# Editing a minibinder against an archaeal exosome protein

How can a small protein cover a surface that mixes greasy side chains, charged groups and exposed backbone? This site on an archaeal exosome protein offers all three, and any polar group that a binder buries there needs a partner to replace the water it loses.

Target sequence: MGLHSVSWSVNVSALDQMKLIEDSLKWIAGEKSSIEITKDKSFHGAKQYYIEAKNNNKKDSQKSLERLGEEVLREILELGVQTRVDDNKFFHIRLELSELVRGEVSLANEKTVSSTVKGKFKIESYPGDSTIKVISNLIEELIDSAK

Starting binder, 64 residues: RPDVKVLKERRITAGGQPYRAFILDWKGSLVLLILSPEGVAFNRETASEEDAEALLREYIESVQ

Predicted starting complex, target first:
């Protein structure tokens, strides 16, 4: 078992001249991902948008997870996978946007003061399977293959 | 990623919020990128680093 799909998204204030951001999202989500834009409600009337790169290819989704790198994957296991899995079989990750735009992957946390990139992986599992075990095993396999 | 190079990076507090500002070489284009806690606050291709610095000053002044 593995992953059905992945999406990576970021909040932006304007849509024009966003090619760098789209490039960064496609780098982590896969070059064949599709860009989707959603209008978000602003707090003071200023327009906000989500730009989302979606990839429904299982292989690309696994490569997206692999692209986090061994160090980040080990950090996720150490912090605990269970808090990142929701009731709809999504596995959630937040990265530092400031690092992603420079081509680096760094896991965000509650002390992050800058903006984040939100990653969502749909876990592929049979009814009754432990989604936590599925994603944990996949992460361990990716770490082992990085050696 | 070989297609992105950070030429300059600054941390600026303005209007009570922390910003991260970057002047990037992205595929041969100079880009001013400004990040806020809420997301991408500003993103513009510029003709030179001097133009990028001027835009950065203008943006920061506008949010003070």
């Amino acid at each position: 078992m593995g992953l059905h799909s992945v999406s990576w998204s970021v909040n932006v204030s304007a849509l024009d001249q966003m090619k760098l951001i789209e490039d960064s999202l496609k780098w982590i989500a896969g070059e064949k991902s599709s860009i989707e834009i959603t209008k978000d409600k602003s707090f003071h009337g200023a327009k906000q948008y989500y730009i989302e790169a979606k990839n429904n290819n299982k292989k690309d989704s696994q490569k997206s997870l692999e692209r986090l790198g061994e160090e980040v994957l080990r950090e996720i296991l150490e912090l605990g996978v269970q808090t990142r899995v929701d009731d709809n079989k999504f596995f959630h990750i937040r990265l530092e946007l400031s690092e992603l735009v420079r081509g680096e992957v760094s896991l965000a946390n509650e002390k992050t003061v800058s903006s984040t990139v939100k990653g969502k992986f749909k876990i592929e599992s049979y009814p009754g399977d432990s989604t936590i075990k599925v994603i944990s095993n996949l992460i361990e396999e990716l770490i082992d293959s990085a050696k | 990623r070989p297609d992105v190079k950070v030429l300059k990076e600054r941390r600026i507090t303005a209007g009570g919020q922390p910003y991260r500002a970057f002047i990037l070489d992205w595929k041969g284009s100079l880009v001013l990128l400004i990040l806020s806690p809420e997301g991408v606050a500003f993103n513009r291709e510029t003709a030179s680093e001097e133009d990028a610095e001027a835009l950065l000053r203008e943006y920061i002044e506008s949010v003070q």

All structures and outcomes here are computed, and none has been tested experimentally. Each candidate is made from and compared with the incumbent, the best design so far. Edits always refer to binder residues.

## Ser36Thr

Binder Ser36, on the third strand, makes backbone hydrogen bonds with target Ser115. What does an extra methyl group do?

Result: Computed binding goes down. Thr36 keeps no steady target contact, perhaps because its branched side chain disturbs the local backbone.

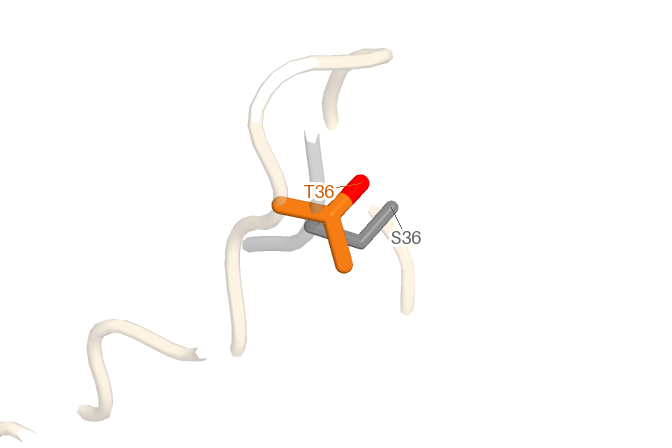
Ser36Thr, with the old binder laid onto the new pose and no target residue near enough to draw; close-ups show old side chains gray, new ones orange and target residues blue. These views use one predicted model apiece and draw its polar contacts as dashes; only those that persist from model to model count as bonds in the text.

## Arg1Tyr

The binder's terminal Arg1 forms a salt bridge with target Asp23, hydrogen-bonds to Ser24 and rests against Trp27 and Gly103. How does an aromatic ring compare?

Result: The edit is predicted to be tolerated, and the incumbent stays. Tyr1 loses the salt bridge, keeps the other contacts, and adds packing and a hydrogen bond at target Leu100, which may compensate.

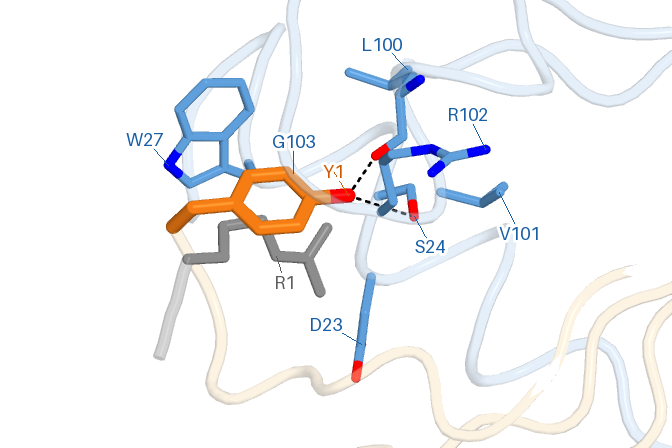
Arg1Tyr beside target Asp23, Ser24, Trp27, Leu100 and Gly103.

## Trp26Val + Val40Ser

Binder Trp26, on the second strand, lies against target Lys19, Leu20 and Asp23 and hydrogen-bonds to Asp23. Val40, on the fourth, pairs its backbone with target Asn11 and Ser13 and packs against Val12 and Ile21. What if both shrink?

Result: A large predicted loss follows, with no reliable bound arrangement. Lost nonpolar packing is a plausible cause, but the two edits cannot be separated.

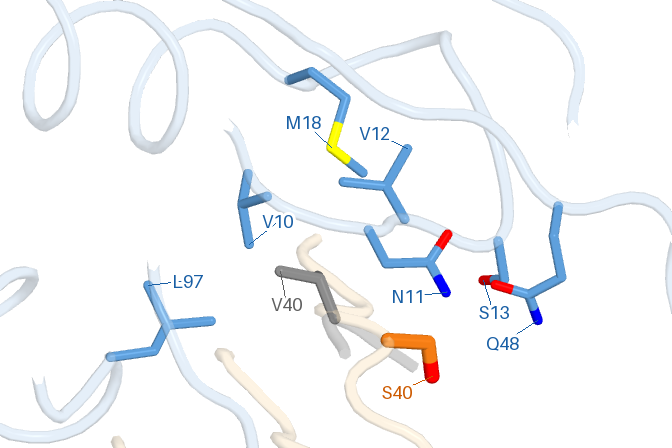
Val40Ser laid onto the earlier design's pose, near target Asn11, Val12 and Ser13.

## Leu24Ala

Binder Leu24, on the second strand, only grazes target Leu20. Does its bulk matter?

Result: Computed binding is essentially unchanged, so the incumbent remains. Ala24 has no steady target contact, suggesting that leucine adds little here. At the binder's terminus, Pro2 gains packing as Arg1 loses contacts.

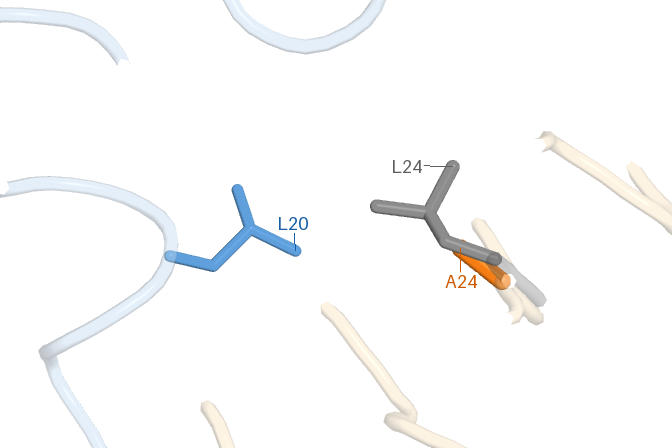
Leu24Ala near target Leu20.

## Gly39Glu

Binder Gly39, on the fourth strand, lightly brushes target Asn11 and Ser115. What happens when it acquires an acidic side chain?

Result: This candidate comes out ahead in the prediction and becomes the incumbent. Glu39 lies along target Asn11, Val12 and Ser13 and hydrogen-bonds to Gln48. It probably fills unused space while finding a polar partner for its carboxylate.

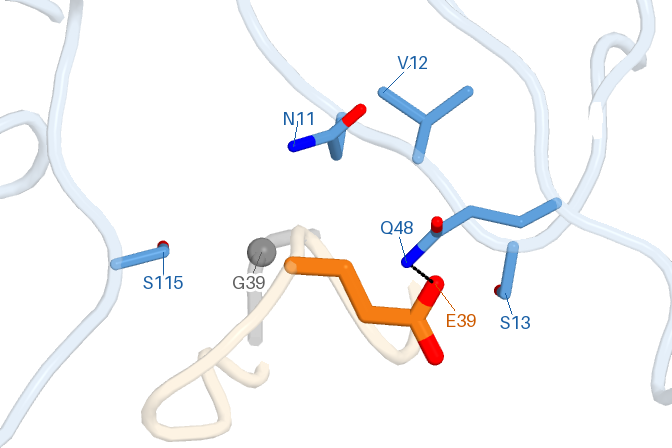
Gly39Glu with target Asn11, Val12, Ser13, Gln48 and Ser115.

## Arg1Tyr + Glu45Trp

Binder Arg1 pairs with target Asp23 and touches Trp27 and Gly103, while Glu45, on the fourth strand, has a backbone hydrogen bond to target Gln17. How do two aromatics fare?

Result: The pair is expected to reduce affinity and is dropped. Tyr1 loses the salt bridge, Trp45 trades the hydrogen bond for packing, and binder Leu35 and Val40 lose contact with target Leu97 and Ile21, respectively. Tyrosine's earlier neutrality casts suspicion on Trp45, though the background now differs.

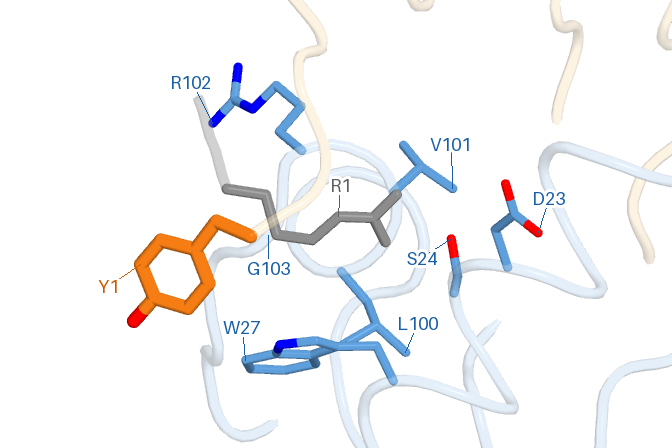
Arg1Tyr, from the double edit, near target Asp23, Trp27 and Gly103.

## Arg44Lys

In the incumbent, fourth-strand Arg44 leans on target Gln17. Does the type of basic side chain matter?

Result: The prediction is about level, leaving the incumbent in place. Lys44 makes the same contact, presumably because both residues offer a long, flexible stem.

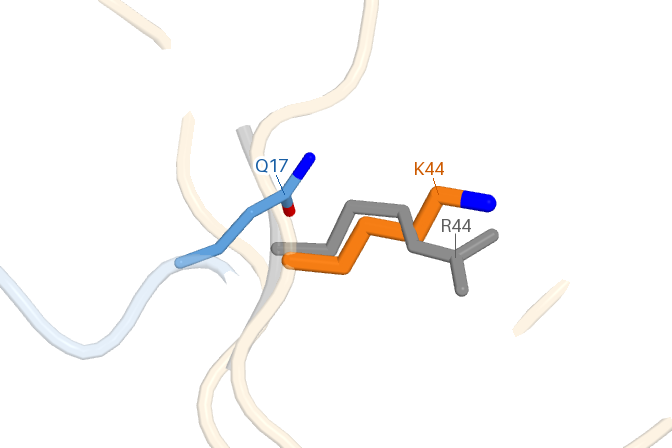
Arg44Lys beside target Gln17.

## Leu33Thr

Binder Leu33, on the third strand, packs against Val101 in a target helix. What does a shorter, more polar residue do?

Result: Computed binding drops. Thr33 scarcely reaches target Leu20 and Val101, and binder Arg20 and Phe22 lose their contacts with target Ser98. A new salt bridge from Arg20 to target Glu99 apparently cannot make up for the looser fit.

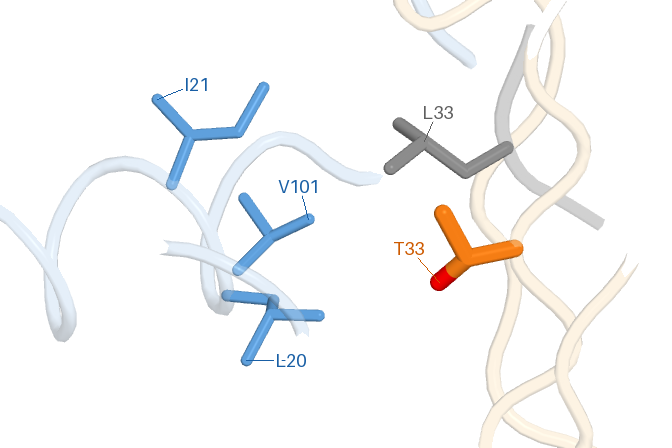
Leu33Thr near target Leu20, Ile21 and Val101.

## Ser36Ala

Binder Ser36 still pairs its backbone with target Ser115. What follows from removing its hydroxyl?

Result: The candidate comes out behind in the prediction. Ala36 keeps the backbone pairing, so the contacts do not explain the loss. Since threonine also falls behind, serine may offer a useful combination of small size and polarity.

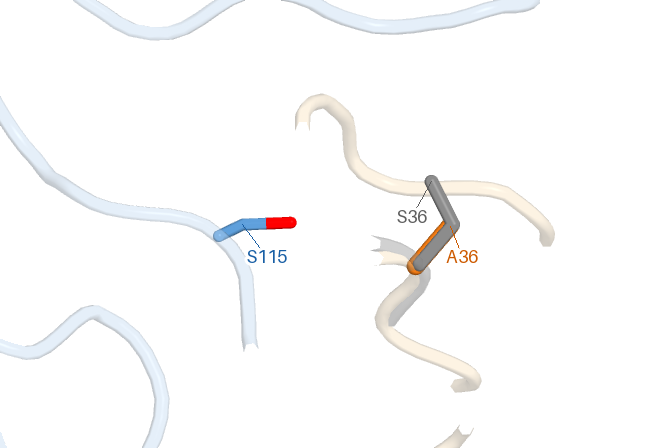
Ser36Ala beside target Ser115.

## Arg1Pro + Lys27Arg

Binder Arg1 and the loop residue Lys27 both form salt bridges with target Asp23, and Arg1 also touches Trp27 and Gly103. What if one becomes proline and the other arginine?

Result: The pair brings a predicted gain, and both edits carry forward. Pro1 rests on target Trp27, Arg27 keeps the salt bridge, and binder Trp26 stops packing on target Asp23. A stiffer terminus may help, but neither edit can be credited alone.

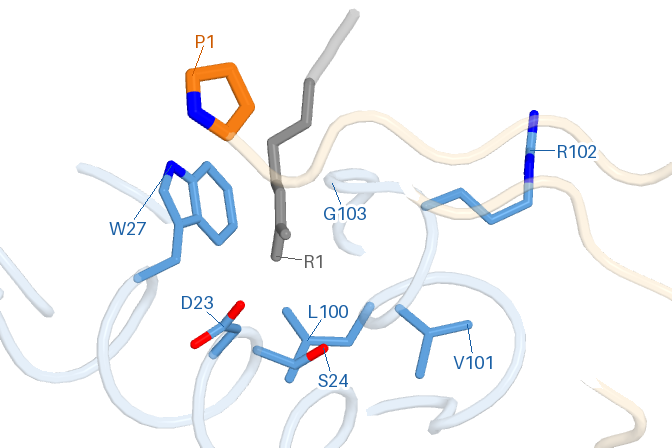
Arg1Pro near target Asp23, Ser24, Trp27 and Gly103.

## Trp26Asn

Binder Trp26 now covers target Lys19 and Leu20. How does a small amide compare?

Result: The edit is expected to enhance affinity and joins the incumbent. Asn26 only skims target Leu20, and binder Arg27 loses its salt bridge. These lost contacts do not explain the gain; possibly removing the bulky ring lets the binder settle differently. That tryptophan is dispensable here points toward Val40Ser in the earlier double edit, without proving it.

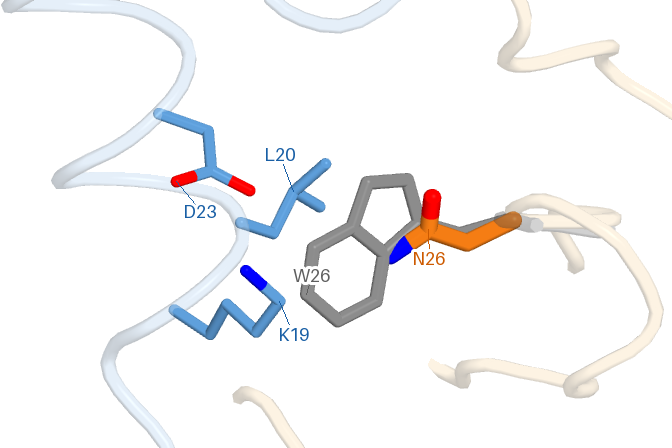
Trp26Asn beside target Lys19, Leu20 and Asp23.

## Leu33Asn

Binder Leu33 remains against target Val101. What about a polar residue of similar size?

Result: Computed binding falls sharply, and no dependable pose emerges. Together with the threonine candidate, this suggests that the position needs nonpolar bulk, since valine offers an amide no hydrogen-bonding side chain.

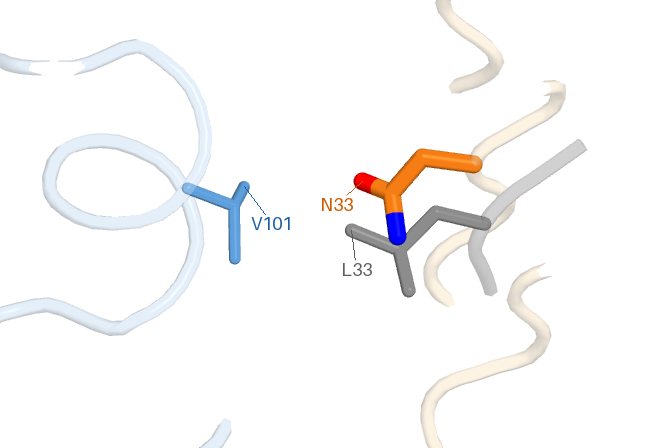
Leu33Asn near target Val101.

## Val40Glu

Binder Val40 pairs its backbone with target Asn11 and Ser13 and touches Val12. What does a second glutamate beside Glu39 do?

Result: It is predicted to be severely damaging. Glu40 loses the strand pairing and instead meets target Gln48 and Ser115, while binder Glu39 slips off target Asn11 and Val12. A charge in this nonpolar spot likely displaces the strand.

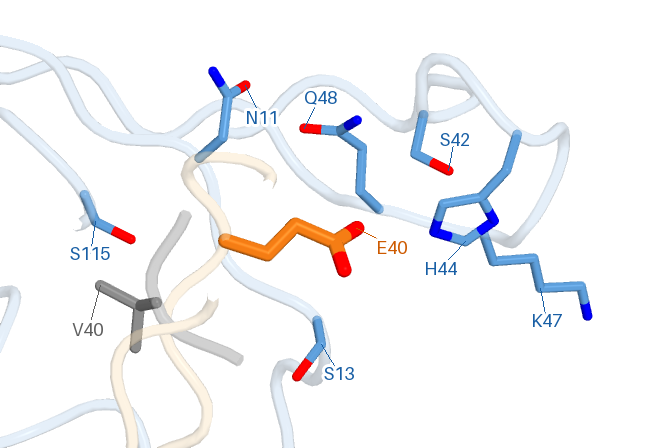
Val40Glu, with the old binder laid onto the new pose, near target Asn11, Ser13, Gln48 and Ser115.

## Val31Ala

Binder Val31, on the third strand, has only glancing contact with target Leu20. What if it is trimmed?

Result: A predicted loss follows. Ala31 makes no steady target contact, but so small a change hardly explains the outcome. Valine may also support the binder's own sheet, as it favors strands more than alanine does.

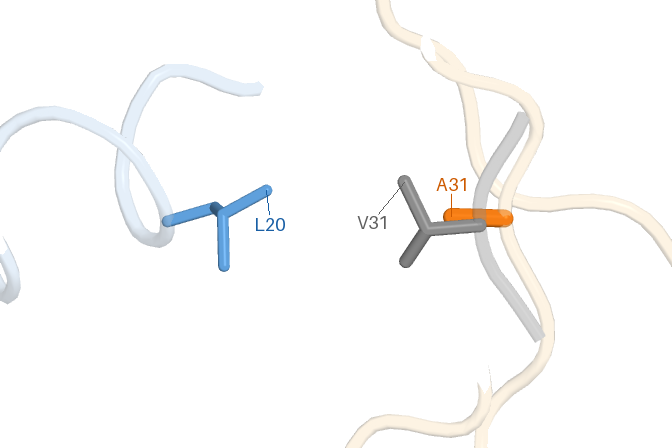
Val31Ala near target Leu20.

## Pro1Asn

In the current incumbent, Pro1 nestles against target Asp23, Ser24 and Val101 and shares a backbone hydrogen bond with Gly103. How does asparagine fare there?

Result: Computed binding goes down. Asn1 makes only faint contacts, and binder Pro2 comes away from target Trp27 and Gly103. Proline's ring probably seats the terminus, supplying packing that arginine and tyrosine also offer but asparagine lacks.

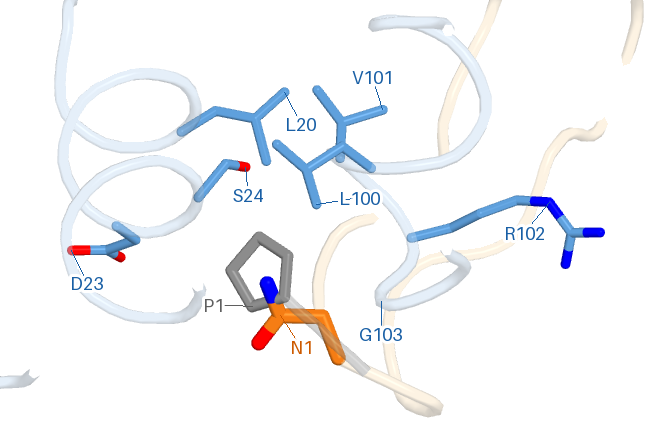
Pro1Asn near target Asp23, Ser24, Val101 and Gly103.

## Glu39Gly

Binder Glu39 lies along target Asn11, Val12 and Ser13, with hydrogen bonds to Ser13, Gln48 and Ser115. What does restoring glycine do in this background?

Result: The candidate comes out far behind in the prediction. Gly39 retains only the backbone hydrogen bond to target Ser115, supporting the inference that the glutamate side chain anchors this strand.

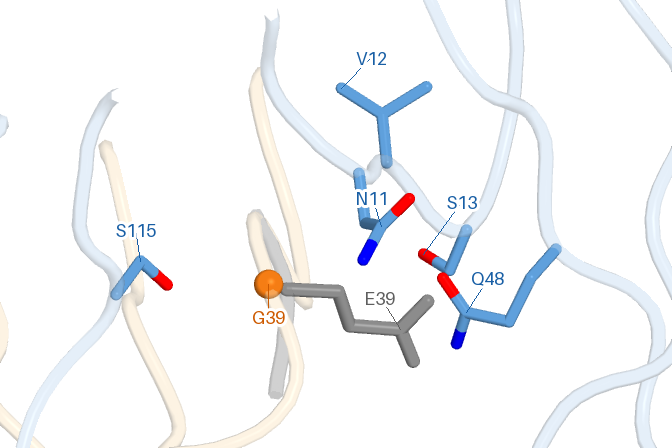
Glu39Gly with target Asn11, Val12, Ser13, Gln48 and Ser115.

## The final design

The best design carries Arg1Pro + Trp26Asn + Lys27Arg + Gly39Glu. Its predicted binding is far better than the starting binder's, and its interface is modelled with confidence.

Final sequence: PPDVKVLKERRITAGGQPYRAFILDNRGSLVLLILSPEEVAFNRETASEEDAEALLREYIESVQ

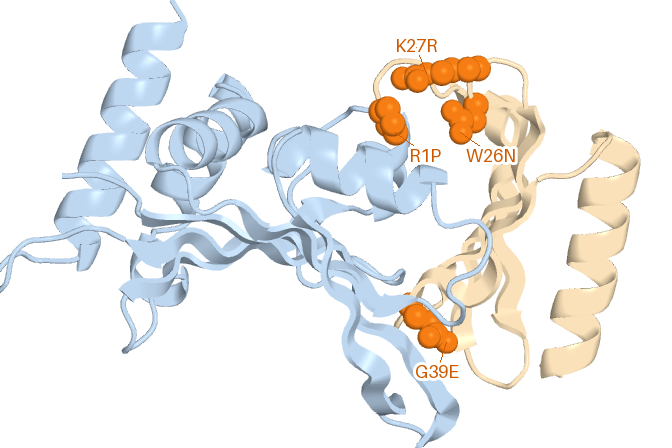
The final complex, with the target pale blue, the binder pale orange and side chains that differ from the start as orange spheres.

## What does this target want from a binder?

The predictions favor a binder strand paired with target Asn11 and Ser13. On that strand, they favor glutamate at position 39, reaching target Gln48, and nonpolar valine at 40, against target Val12.

Facing target Val101, they favor leucine at binder position 33, while Arg20, Phe22 and Leu35 meet the region around target Ser98. Proline suits position 1, serine 36 and valine 31. Asparagine is preferred to tryptophan at 26, while 24 accepts alanine and 44 lysine. The value of Arg27 alone is unresolved.

The predictions argue against polar residues at 33, glutamate at 40, glycine at 39, asparagine at 1, alanine at 31, and threonine or alanine at 36. Overall, they favor snug nonpolar packing and a well-seated strand, with no evident need for a salt bridge to target Asp23.